# Interface variants of a minibinder against porcine beta-microseminoprotein

Beta-microseminoprotein is a small, disulfide-rich secreted protein, and the target here is the form from the pig, Sus scrofa. The binding site consists mostly of strands and brings together the target's N-terminal segment, a central stretch and the C-terminal tail.

Target sequence: QCYFIPNQSLKPNECQDLKGVSHPLNSVWKTKDCEECTCGQNAISCCNTAAIPTGYDTNKCQKILNKKTCTYTVVEKKDPGKTCDVTGWVL

Starting binder, 90 residues: SLKIFIEEEAEKFFEEAKSAKNLKEFRKLQMKLLNKIKADLFPEDPNFSGTGSITVFRPKGFPDAELTLTININGEEILRATRFVRRLRQ

A model of the two together, with the target as the first chain:
Amino acid sequence: QCYFIPNQSLKPNECQDLKGVSHPLNSVWKTKDCEECTCGQNAISCCNTAAIPTGYDTNKCQKILNKKTCTYTVVEKKDPGKTCDVTGWVL
Amino acid sequence: SLKIFIEEEAEKFFEEAKSAKNLKEFRKLQMKLLNKIKADLFPEDPNFSGTGSITVFRPKGFPDAELTLTININGEEILRATRFVRRLRQ
Repeated sequence: QCYFIPNQSLKPNECQDLKGVSHPLNSVWKTKDCEECTCGQNAISCCNTAAIPTGYDTNKCQKILNKKTCTYTVVEKKDPGKTCDVTGWVL
Repeated sequence: SLKIFIEEEAEKFFEEAKSAKNLKEFRKLQMKLLNKIKADLFPEDPNFSGTGSITVFRPKGFPDAELTLTININGEEILRATRFVRRLRQ
């Protein structure tokens, strides 16, 4: 999933993100929330790099995010060592 | 118009998606599409905001995956389009 928002910076060669941090024009950075962001002249765009599982039995299984790899694993609630089948994702 | 532009770019996305082999390649195409929307539309409206997502569904017994592309601009759903592509490999 991706989003884009207006650039708040008044300077022509940079963006200011929602936390107030400045980024050079055309730069790419990653956030702690598994997002990859890009500075454009008038807008910042960000995409989540972790595909979100949606097609699994939510009564028996749960999704778990590994923030180091930015990947989800779907496992049994009763036995997290066992994975569940997944038939759908949101990107 | 915005809707026509987004529909035309979405068709390019779906054409390229026919050759995509996995979720990472779909992600690349998603990023390409949204960067194009950003590059071509945002200079005209500095308050412009939006979201884009792809839902992938791989039904059992079917050779193809189902892709649904959704694009919202300023809180309005501008596009929701679904296409089938060759079954994803893991």

At the start, the binder's first strand and the loop before it form backbone hydrogen bonds with target C2 and F4 at one end and target T87, W89 and L91 at the other. The binder's second helix lies across the site, reaching target A43, S45 and C47. All structures and binding effects described here are inferred by computation, not observed in experiments. Every change is made in the binder, and each mutant is compared with its parent, the best design up to that point.

## The first strand and the helix beside it

The mutant combining T51A and V56N is expected to be a weaker binder than its parent. In the strand, N56 keeps the backbone hydrogen bond to target W89 but loses valine's side-chain contacts with target W89 and L91. In the loop, A51 touches target Q1, whereas threonine meets target Y3. A polar amide plausibly suits the hydrophobic tail poorly, although either change could be responsible.

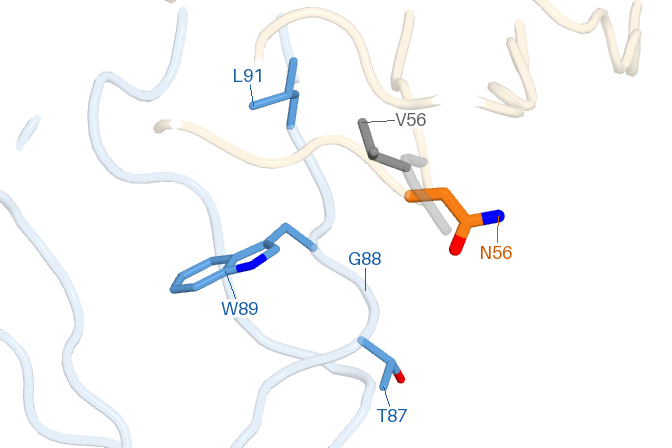
V56N beside target T87, G88, W89 and L91, with the old side chain in gray, the new one in orange and target residues in blue. These views use one predicted model apiece and draw its polar contacts as dashes; the discussion ignores those that don't recur across predictions.

K38H with I54Y is predicted to be neutral. On the helix, lysine rests against target A43 and hydrogen-bonds to target S45, while histidine gives up both partners for target F4. On the strand, tyrosine preserves isoleucine's backbone bond and side-chain contact with target L91, which suggests there is room for a ring but little reward for it.

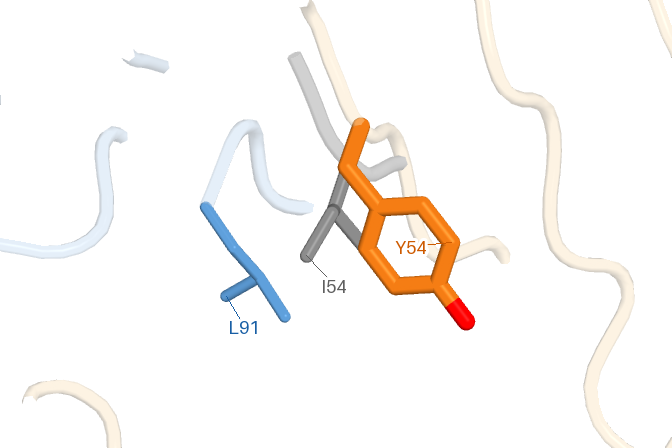
I54Y next to target L91.

With T51D and V56F, computed binding stays about level. Aspartate retains the loop's contact with target Y3. F56 keeps the backbone bond to target W89, and its ring leans on target L91 without valine's side-chain contact to W89. Hydrophobic contact with that terminal leucine may be enough here.

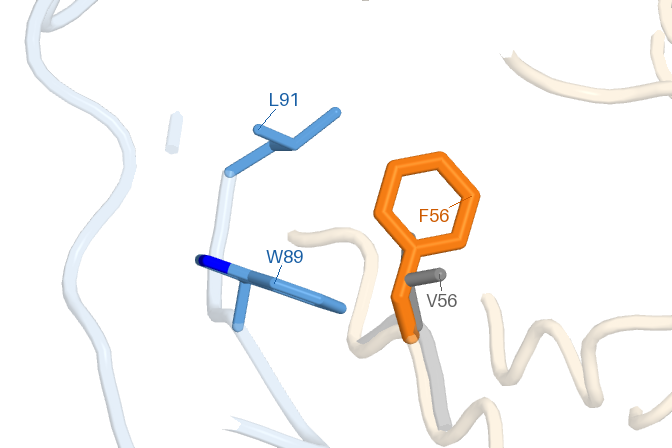
V56F with target W89 and L91.

Pairing R27L with V56L is predicted to be harmless. On the helix, L27 loses arginine's hydrogen bond to the backbone of target N48 but still meets target T49 and L91, contacts that an aliphatic side chain can supply. L56 stays against target W89 and lets go of target L91. The separate effects could be small or could offset each other.

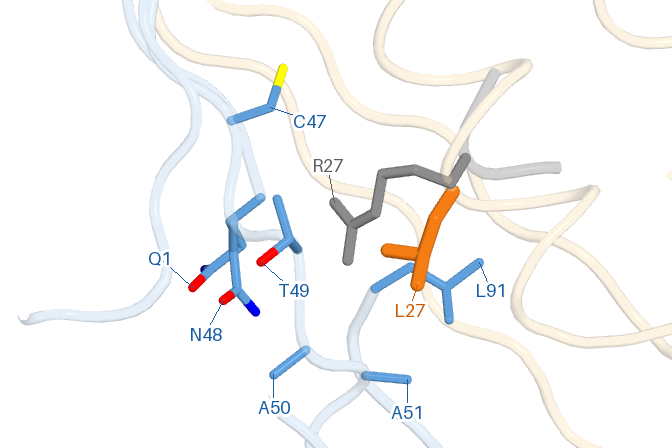
R27L among target Q1, C47, N48, T49 and L91.

G50F leaves computed binding essentially unchanged. This loop position keeps its backbone bond with target F4, and the new ring adds a side-chain contact to the same residue. Binder I37 meanwhile loses touch with target F4, so one hydrophobic contact may simply be replacing another.

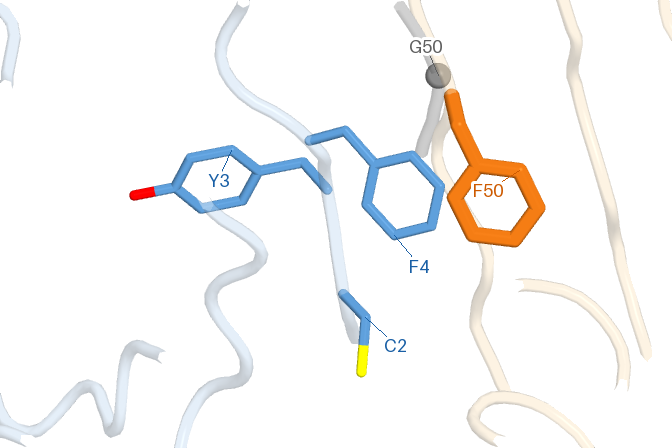
G50F alongside target C2, Y3 and F4.

The K38L mutant is expected to bind about as well as the parent. Leucine keeps the contact with target A43 and reaches target F4, but gives up lysine's contact and hydrogen bond with target S45. The nonpolar gain may roughly balance the polar loss.

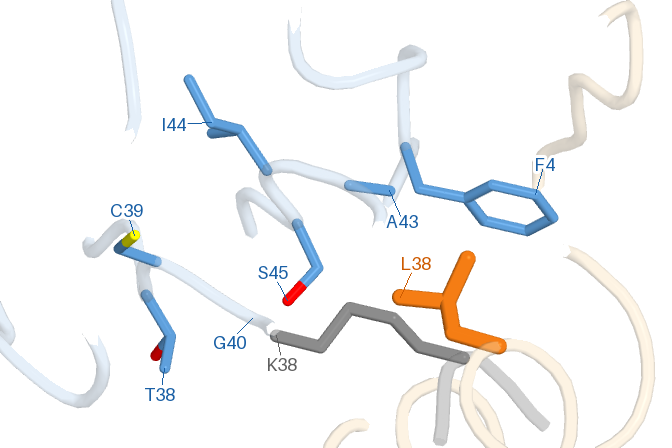
K38L facing target F4, A43, S45 and their neighbors.

G52K is predicted to be deleterious. Like glycine, lysine at this strand position makes only a backbone bond with target C2, so its long side chain adds no contact. Elsewhere, binder I37 parts from target F4 and binder R27 loses its bond to target N48. The neutral K38L mutant shares those losses, so the contacts leave the decline unexplained.

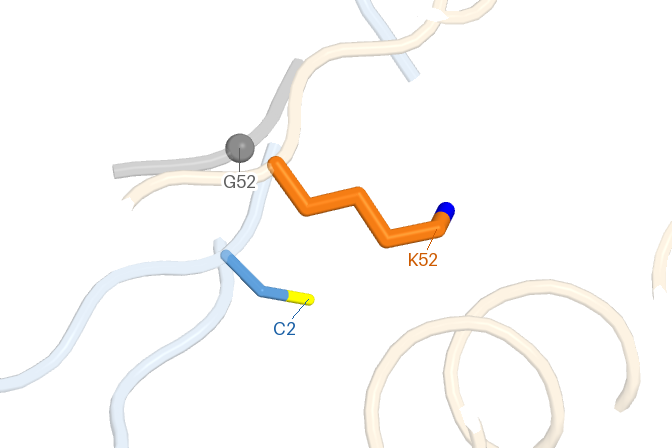
G52K near target C2.

Together, F26A and R58L are predicted to be neutral. Helix position 26 only grazes target L91 with either side chain. Arginine at strand position 58 lies against target W89 and makes a backbone bond with target T87, whereas leucine makes that bond with W89 instead. The binder shifts on the target, apparently finding another placement of similar quality.

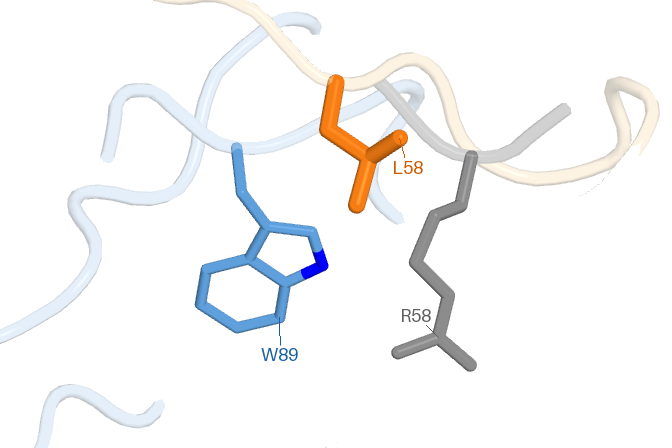
R58L by target W89, with the old binder superimposed on the new pose.

Computed binding holds steady when V56W is combined with F57S. Tryptophan preserves valine's backbone bond to target W89 and its contacts with target W89 and L91, so this spot seems to accept a bulky ring. Serine largely gives up phenylalanine's contact with target T87, at no evident net cost.

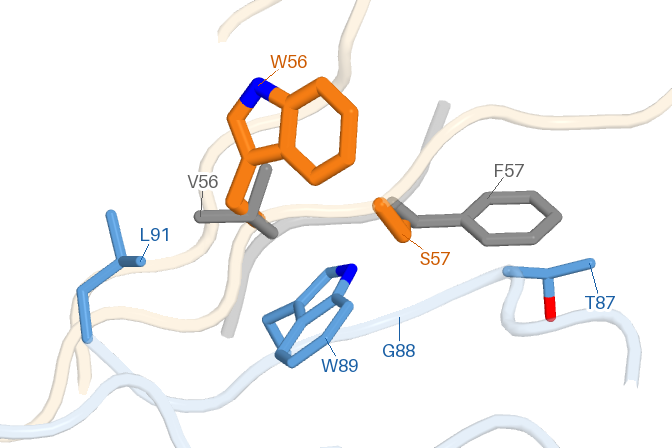
V56W and F57S opposite target T87, G88, W89 and L91.

With V56L alone, computed binding goes down. Leucine remains bonded to and in contact with target W89 but, unlike valine, phenylalanine and tryptophan, misses target L91. That loss may matter, though it also occurs in the neutral pairing with R27L, where the second change may compensate. The starting design remains the parent.

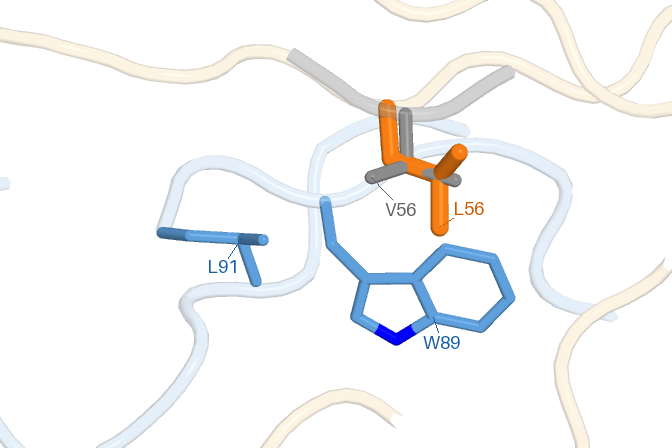
V56L beside target W89 and L91.

## The surface around target F4

K38V is predicted to be beneficial and is carried forward. Valine trades lysine's hydrogen bond with target S45 for contact with target F4, while staying against target A43. A compact hydrophobic group is a reasonable match for these nonpolar partners. Leucine reaches the same residues without a predicted gain, so valine's shorter, branched shape may matter more than hydrophobicity alone.

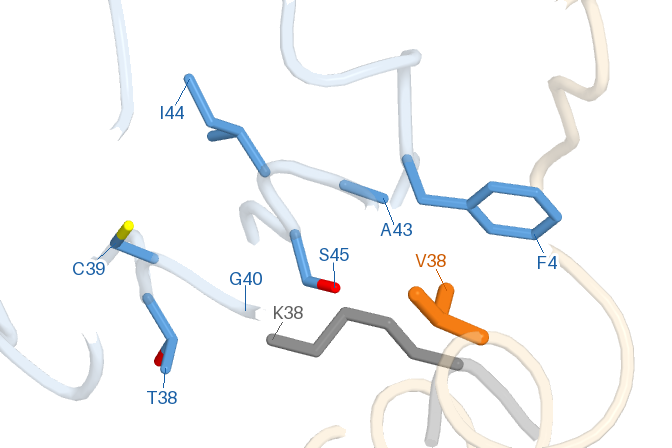
K38V with target F4, A43, S45 and nearby residues.

On the K38V parent, G50H is predicted to be harmful. Histidine keeps the backbone bond with target F4 and adds side-chain contact there, but binder L34 loses target F4 and S45, and binder V38 loses target A43. The ring may compete with the helix for this surface. G50F also displaces a helix contact, yet is neutral; the difference could lie in the side chain or in the parent.

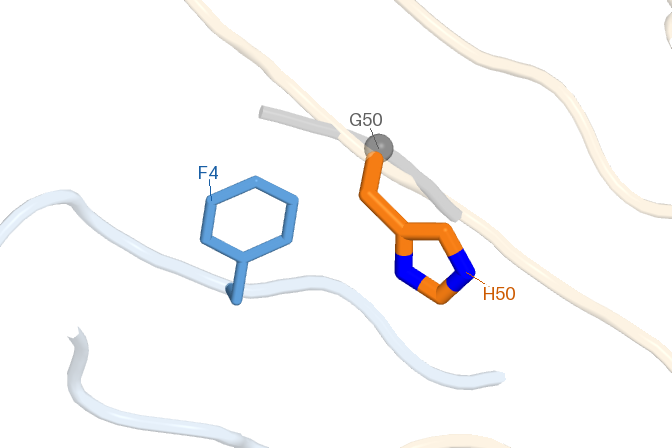
G50H next to target F4.

## Strand pairing and the flanking helix

The mutant carrying F57L and R58V is expected to be a stronger binder, and it becomes the parent. L57 leaves target T87 and only brushes target T54, W89 and V90. V58 moves its backbone bond from target T87 to W89 and sets its side chain against target L91, much as binder V56 does in the starting design.

The binder shifts as a whole: its G50, G52 and I54 lose their backbone bonds to target F4, C2 and L91, respectively, while its L41 gains target F4 and its T51 gains target I5. This pattern suggests that the strand slides by two residues, which keeps its alternating side chains on the same faces. Valine favors strands and suits a leucine neighbor, but neither change is tested alone.

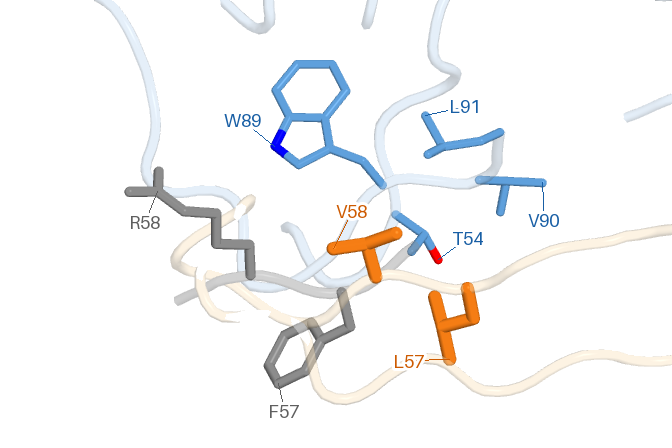
R58V and F57L with target T54, W89, V90 and L91, the old binder overlaid on the new pose.

Adding L34Y and K60S sends computed binding down. On the helix, tyrosine keeps leucine's contacts with target C2, Y3, F4 and S45 and adds hydrogen bonds to the backbone of target Y3 and F4. In the loop after the strand, serine retains the backbone pairing with target T87 and adds bonds to the backbone of target V86, T87 and G88. However, binder L23 and F26 lose target L91, and binder R27 loses target C47. The larger tyrosine may unseat the helix, though the loss of lysine could also contribute.

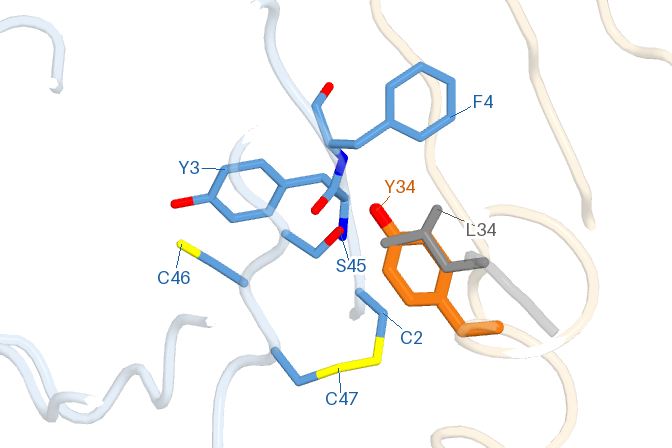
L34Y among target C2, Y3, F4, S45, C46 and C47.

L23N with F42Q is predicted to be helpful, and both changes are kept. Near one end of the helix, asparagine retains only a trace of leucine's contact with target L91. Near the other, glutamine gives up phenylalanine's contacts with target F4 and A43 but stays beside target N42 and now hydrogen-bonds to it. An amide is a natural partner for asparagine, which could explain the gain, but the share owed to each change is unknown.

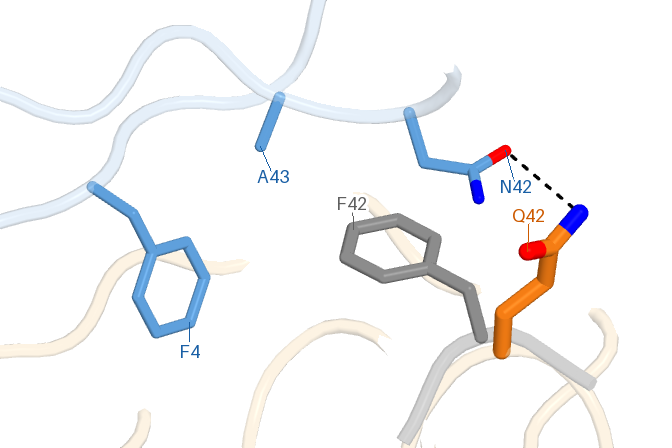
F42Q near target F4, N42 and A43.

N72K is predicted to be neutral and is not retained. This position in the binder's second strand makes no lasting contact with the target as either asparagine or lysine, which probably explains why the added charge matters little.

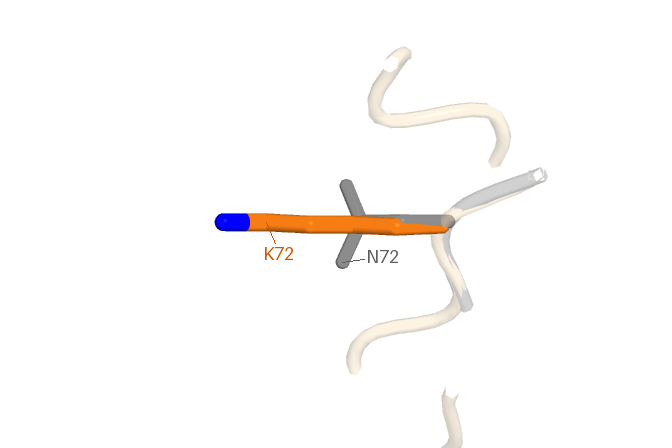
N72K, with no target residue near enough to be shown.

F26L combined with P43K is expected to give a weaker binder. Leucine still meets target L91, as phenylalanine does, and position 43 at the end of the helix has no consistent target partner before or after. Binder T51 and S53 lose target I5 and Y3, respectively, hinting at a looser fit along the target's N-terminal strand. The contacts of the changed residues themselves offer no explanation.

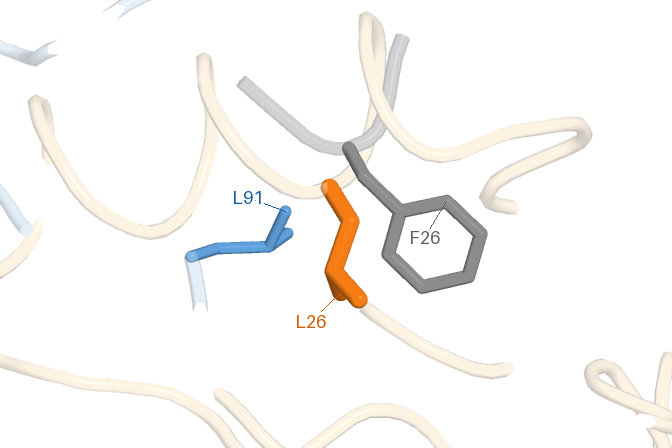
F26L beside target L91.

## The interface as a whole

The best design carries L23N, K38V, F42Q, F57L and R58V. It is expected to be a far stronger binder than the start, and its interface is predicted with confidence.

Final sequence: SLKIFIEEEAEKFFEEAKSAKNNKEFRKLQMKLLNKIVADLQPEDPNFSGTGSITVLVPKGFPDAELTLTININGEEILRATRFVRRLRQ

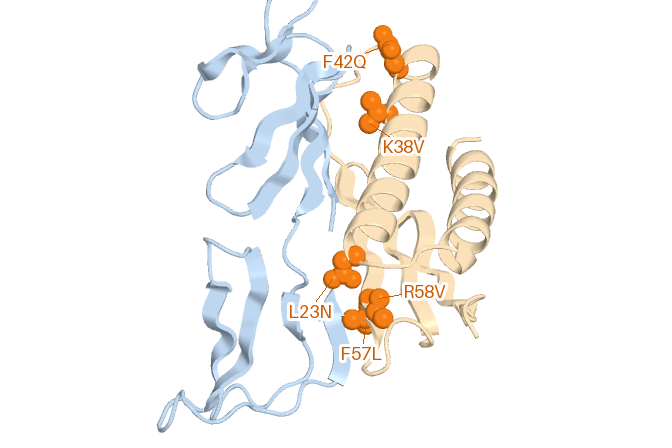
The final complex, with the target in pale blue, the binder in pale orange and side chains that differ from the start as orange spheres.

The predictions favor a binder strand that pairs with both ends of the target chain. Binder G52 and I54 make backbone bonds with target F4 and C2, while binder V56, V58 and K60 make them with target L91, W89 and T87. Leucine at 57 and valine at 58 are favored as a pair, with the valine against target L91, and lysine at 60 supplies a salt bridge to target D85.

Beside this strand, the predictions favor a helix with a nonpolar center. Binder L34, V38 and L41 join binder F48 and I73 around target F4, and compact valine is the best side chain tried at 38. Binder M31 covers target C46 and C47, and binder F26 meets target L91. Polar side chains fit where they have partners: binder Q30 with the backbone of target L91, binder N35 with target S45, and binder Q42 with target N42.

The predictions disfavor G50H, G52K and V56L as single changes, although all are tested before the strand slides. They also disfavor T51A with V56N, L34Y with K60S, and F26L with P43K, without singling out either member of a pair. Extra bulk or extra hydrogen bonds do not reliably raise computed binding. The favored arrangement is a well-paired strand, compact hydrophobic side chains against target F4 and L91, and polar partners at the rim.